Side-chain replacements in a minibinder against an anti-sigma factor antagonist

The target, an anti-sigma factor antagonist from Streptosporangiales, has the sequence: MHLASSHLPGITLVTIAGEVDAASSGHLETYLDRVRRGLDEHLIIDVSRLAFLDSSGLSVLLAAATLARAHGADVHLAGLRPSVARLLQITGTVELVRIHGHVRQAVAAVEARRDPAAFGRAEPPEAV

The starting binder, 71 residues long, has the sequence: HLSEEEQEELEAEVEREGLRKARELHRKAKKALDKILGLAEGEGDPSEAIEGLHELIESSPEEFVAIRRLV

The site is mostly helical. Binder helix 1 lies along target residues Ser55 to Leu67, reaching the target's Glu29, Asp33 and Leu39 at one end and its Leu87 and Thr91 at the other. Binder helix 2 runs back from target Gly92 and Leu96 to Ala70 and His71. All structures and binding effects described here are computed, not measured. Each candidate is compared with the parent, the best design so far.

The first candidate carries F64M, in helix 2, and by the model's reckoning it is a stronger binder than the parent. Phe64 rests against target Leu67 and Ala70. Met64 keeps both and adds target Thr66, while binder Val65 comes to touch Ala70. A flexible chain may follow this surface more closely than a rigid ring in this parent. F64M is carried forward.

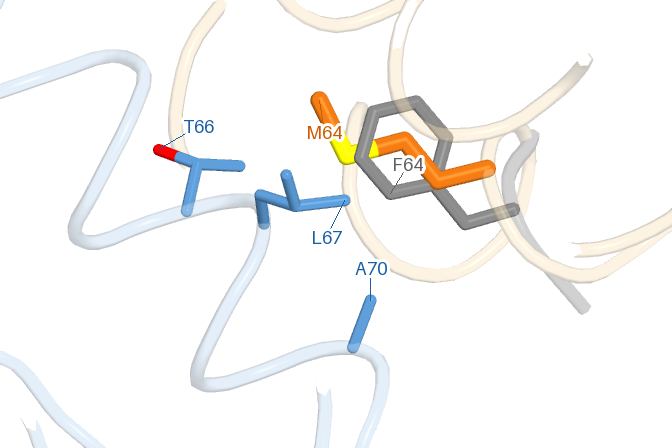
F64M beside target Thr66, Leu67 and Ala70, with the old side chain gray, the new one orange and target residues blue. Only one of the repeated predictions is pictured each time, with dashes for its possible hydrogen bonds; the discussion ignores those that don't recur across predictions.

In helix 1, R23A does not appreciably alter predicted affinity. Arg23 forms a salt bridge with target Asp33, whereas alanine only grazes target Glu29. The bridge seems to contribute little on balance, as is common when water competes for the charges. The parent keeps Arg23.

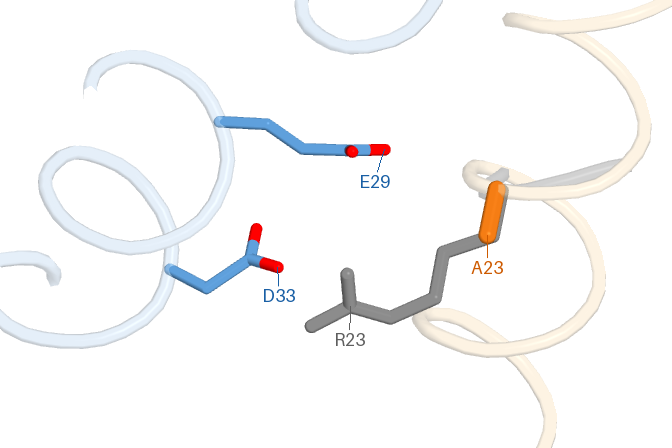
R23A with target Glu29 and Asp33.

Once K30R is in the sequence, affinity is expected to be far lower. Lys30, in helix 1, lies against target Ser55 and Ser56. With arginine, the binder cannot be placed reliably on the target. The charge is conserved, so the broader guanidinium group may be the difficulty. Lys30 stays.

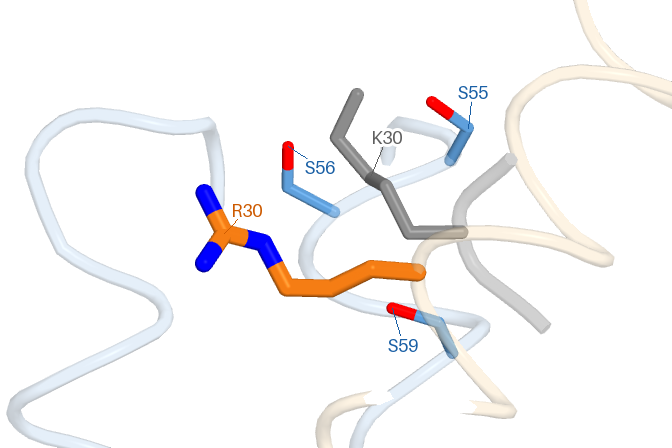
K30R laid onto the parent's pose, with target Ser55, Ser56 and Ser59.

Predicted affinity after K30L is greatly reduced. Leucine offers the same two target serines a branched, nonpolar chain, and again no dependable complex emerges. Taken together, the two replacements suggest that this polar spot suits lysine's slender chain and small charged tip. The parent is unchanged.

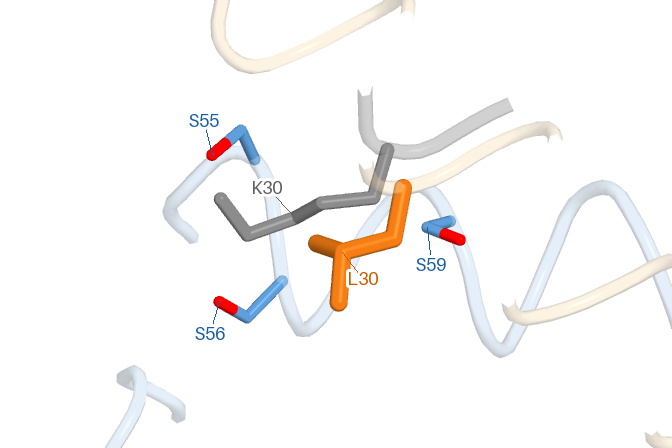
K30L with target Ser55, Ser56 and Ser59.

L25E is evaluated next, and the computed call is strongly unfavorable. Leu25, in helix 1, covers target Ala63 and Thr66. The candidate's own contacts are uncertain, but a carboxylate here would probably give up water without finding a positive partner. Leucine is retained.

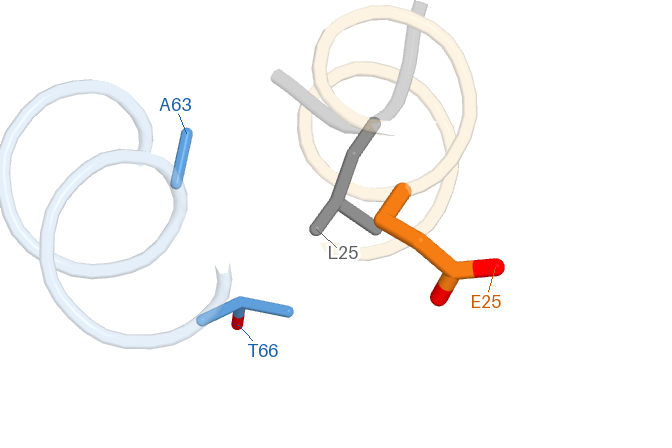
L25E with target Ala63 and Thr66.

The binder is next modified through L33A, and its predicted affinity falls steeply. Leu33 reaches from helix 1 to target Ser55, Leu58, Ser59, Leu62 and Thr91. The alanine candidate has no well-defined binding mode, plausibly because a methyl group leaves this pocket largely empty. Leu33 remains.

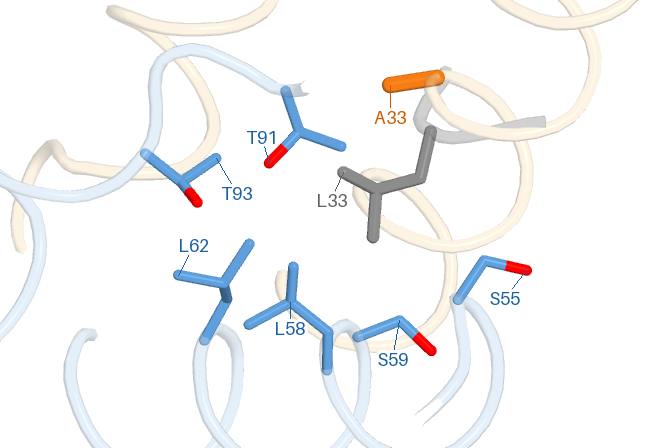
L33A laid onto the parent's pose, with target Ser55, Leu58, Ser59, Leu62, Thr91 and Thr93.

The H54F candidate is, by the model's reckoning, a much weaker binder than the parent. His54, in helix 2, hydrogen bonds to the backbone of target Gly92 and leans on target Leu96. Phenylalanine supplies a ring but cannot make that bond, which may explain why the candidate finds no convincing position. Histidine is kept.

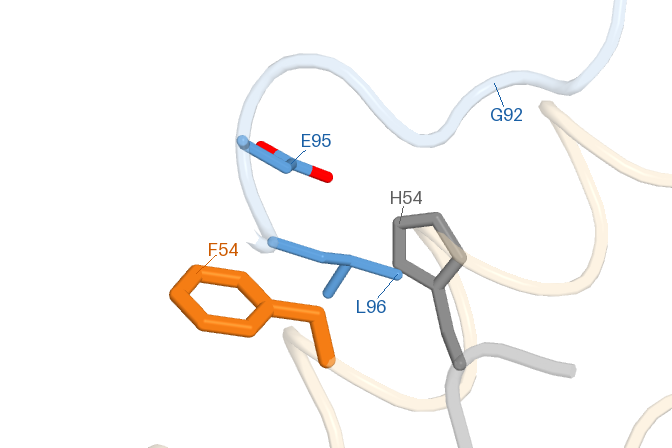
H54F laid onto the parent's pose, with target Gly92, Glu95 and Leu96.

Within helix 2, I50M sharply decreases predicted affinity. Ile50 sits against target Thr91 and Gly92, while the methionine complex is too uncertain to interpret. Both side chains are hydrophobic, so isoleucine's compact, branched shape is probably what matters. The replacement is dropped.

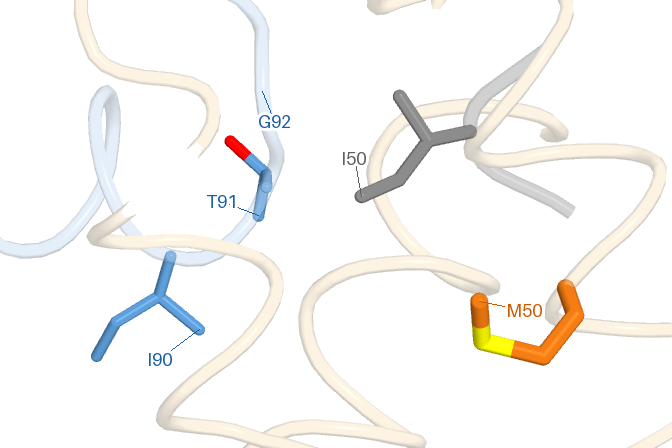
I50M laid onto the parent's pose, with target Ile90, Thr91 and Gly92.

Once H26S is in helix 1, affinity is predicted to be higher. His26 hydrogen bonds to target Glu29 and Ser59 and touches Val60. Serine gives up Glu29, but bonds to Ser59 through both its hydroxyl and its backbone, and also to the target backbone at Ser59 and Val60. Binder Arg23 now settles against Glu29. A small polar residue apparently fits more comfortably against this target helix. H26S joins F64M in the parent.

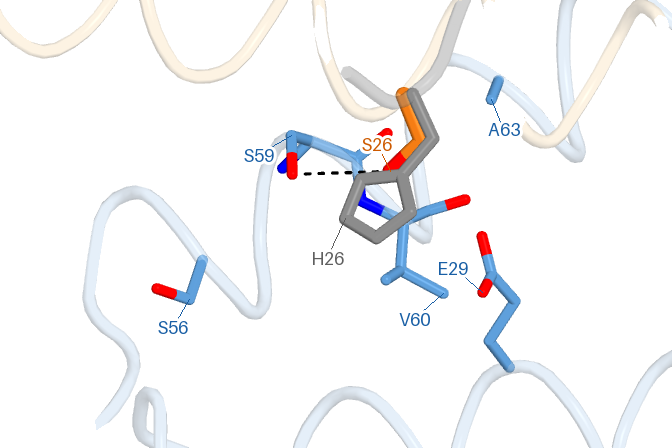
H26S with target Glu29, Ser56, Ser59, Val60 and Ala63.

Computed affinity after R23K is essentially unchanged. In this parent, Arg23 forms salt bridges with target Glu29 and Asp33, and lysine keeps only the latter. Hydrogen bonds from binder Ser26 to the target's Ser59 backbone and from binder His54 to target Glu95 also disappear, at little apparent cost. Position 23 again looks tolerant, and arginine stays.

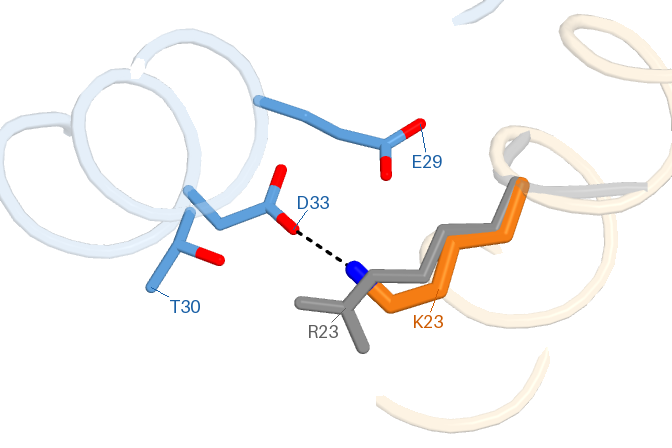
R23K with target Glu29, Thr30 and Asp33.

When D34T is evaluated, the predicted effect on binding is highly unfavorable. Asp34, in helix 1, hydrogen bonds to target Ser55. Threonine yields no trustworthy placement. Uncharged and branched near the backbone, it may miss the serine or suit the helix poorly. Asp34 is retained.

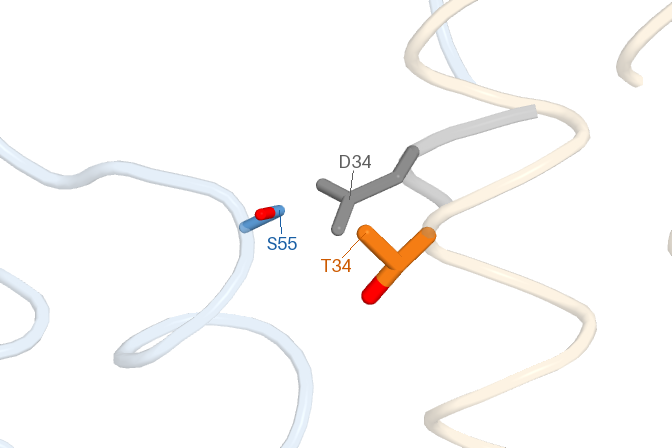
D34T laid onto the parent's pose, with target Ser55.

The next candidate modifies helix 2 through P61K, and its predicted affinity rises greatly. Pro61 touches target Thr66 and Ala70. Lysine keeps both and adds target Arg69, while binder Ile57 gains contact with Thr66. Binder Arg23 loses its salt bridge to target Glu29, and binder Ser26 its bond to the target's Ser59 backbone. Lysine and arginine are both positive, so attraction between them cannot explain the gain. Wider packing, or relief from a proline that interrupts helical hydrogen bonding, is more plausible. P61K is carried forward.

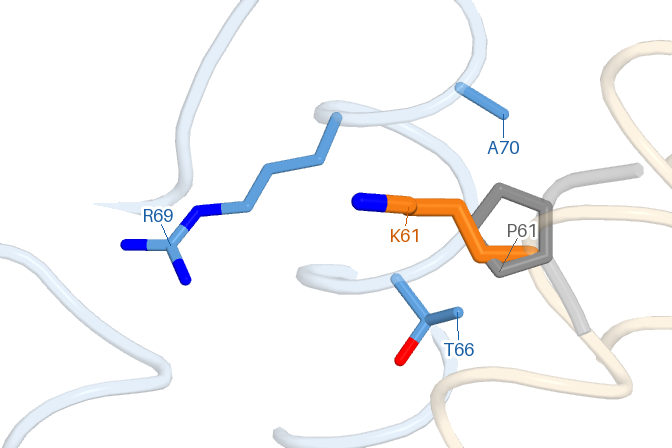
P61K with target Thr66, Arg69 and Ala70.

By the model's reckoning, the E15R candidate binds about as well as the parent. Glu15, in helix 1, touches Leu39 in a target loop. Arginine preserves that contact and hydrogen bonds to the target backbone at Asp33, Arg36 and Arg37, but binder Leu19 parts from Leu39. The gains and the loss may cancel. Glu15 stays.

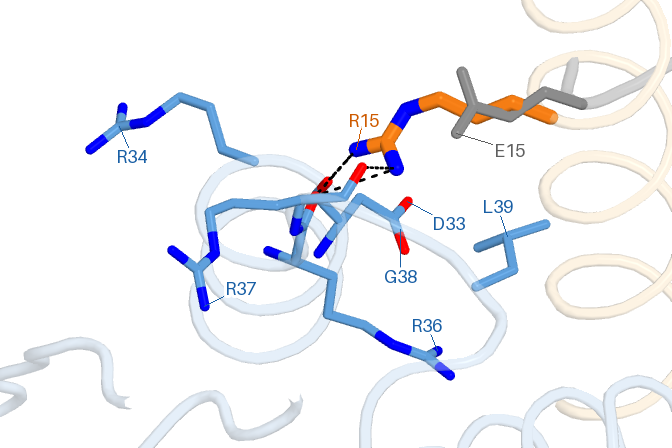
E15R with target Asp33, Arg34 and Arg36 to Leu39.

Within the current binder, the reversion M64F leaves predicted affinity about the same. Both side chains now touch target Thr66, Leu67 and Ala70. Methionine's earlier advantage therefore seems to depend on the surrounding sequence, which has since acquired H26S and P61K. The parent keeps Met64.

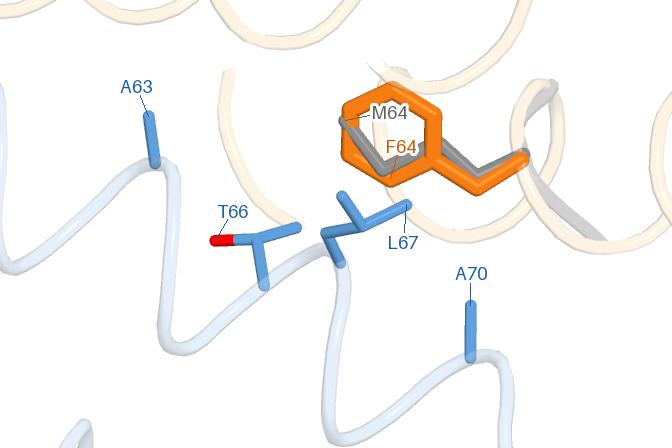
M64F with target Ala63, Thr66, Leu67 and Ala70.

With E62R in the sequence, affinity is expected to be largely unchanged. Neither residue at this helix 2 position makes lasting contact with the target, which probably explains why even a charge reversal is tolerated. Binder Arg68 gains a hydrogen bond to the backbone of target Ala70, without evident benefit. Glu62 remains.

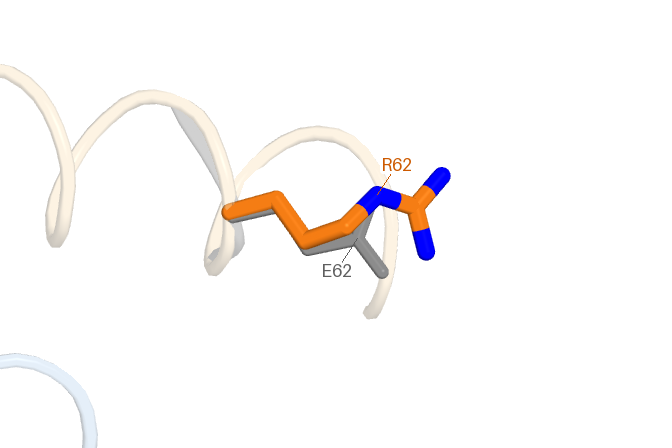
E62R, with no target residue near enough to be drawn.

Modelled affinity after A29Y is reduced. Ala29, in helix 1, rests on target Ser59. Tyrosine also reaches target Leu62 and Ala63 and hydrogen bonds to Thr66. However, binder Leu25 loses Ala63, and binder Ile57 and Lys61 both lose Thr66. The large ring appears to gain its contacts by displacing its neighbors. Alanine is kept.

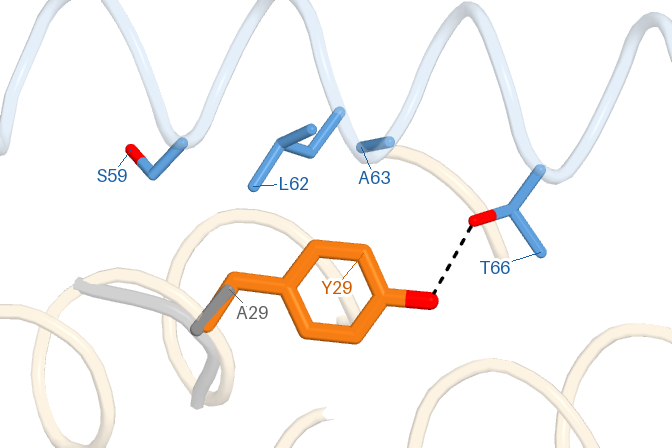
A29Y with target Ser59, Leu62, Ala63 and Thr66.

The best design overall is H26S/P61K/F64M, predicted to bind far better than the starting binder. Its sequence is: HLSEEEQEELEAEVEREGLRKARELSRKAKKALDKILGLAEGEGDPSEAIEGLHELIESSKEEMVAIRRLV

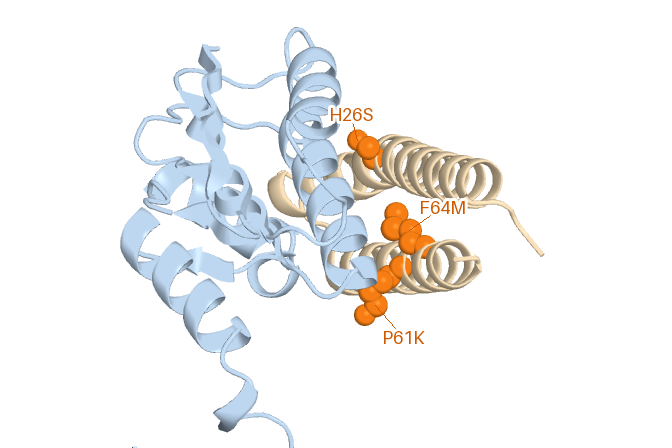
The whole final complex, with the target pale blue, the binder pale orange and side chains that differ from the start as orange spheres.

Against this target, the predictions favor a closely fitted hydrophobic core. Binder Leu33 fills the pocket between target Leu58, Leu62 and Thr91, binder Leu25 covers target Ala63 and Thr66, and a branched Ile50 meets target Thr91 and Gly92. Beside this core they favor particular polar residues on the binder: Lys30 near target Ser56, Asp34 bonded to target Ser55, and His54 bonded to the backbone of target Gly92.

Opposite target Ser59, the preferred binder side chains are small, with serine at 26 and alanine at 29. Near target Thr66 to Ala70, lysine is much preferred to proline at 61, and either methionine or phenylalanine serves at 64 in the final setting. Binder positions 15, 23 and 62 tolerate the replacements tried. The predictions discourage placing a negative charge at 25, shrinking 33, crowding 29 and removing the polar ring at 54, and they penalize even modest replacements at 30, 34 and 50.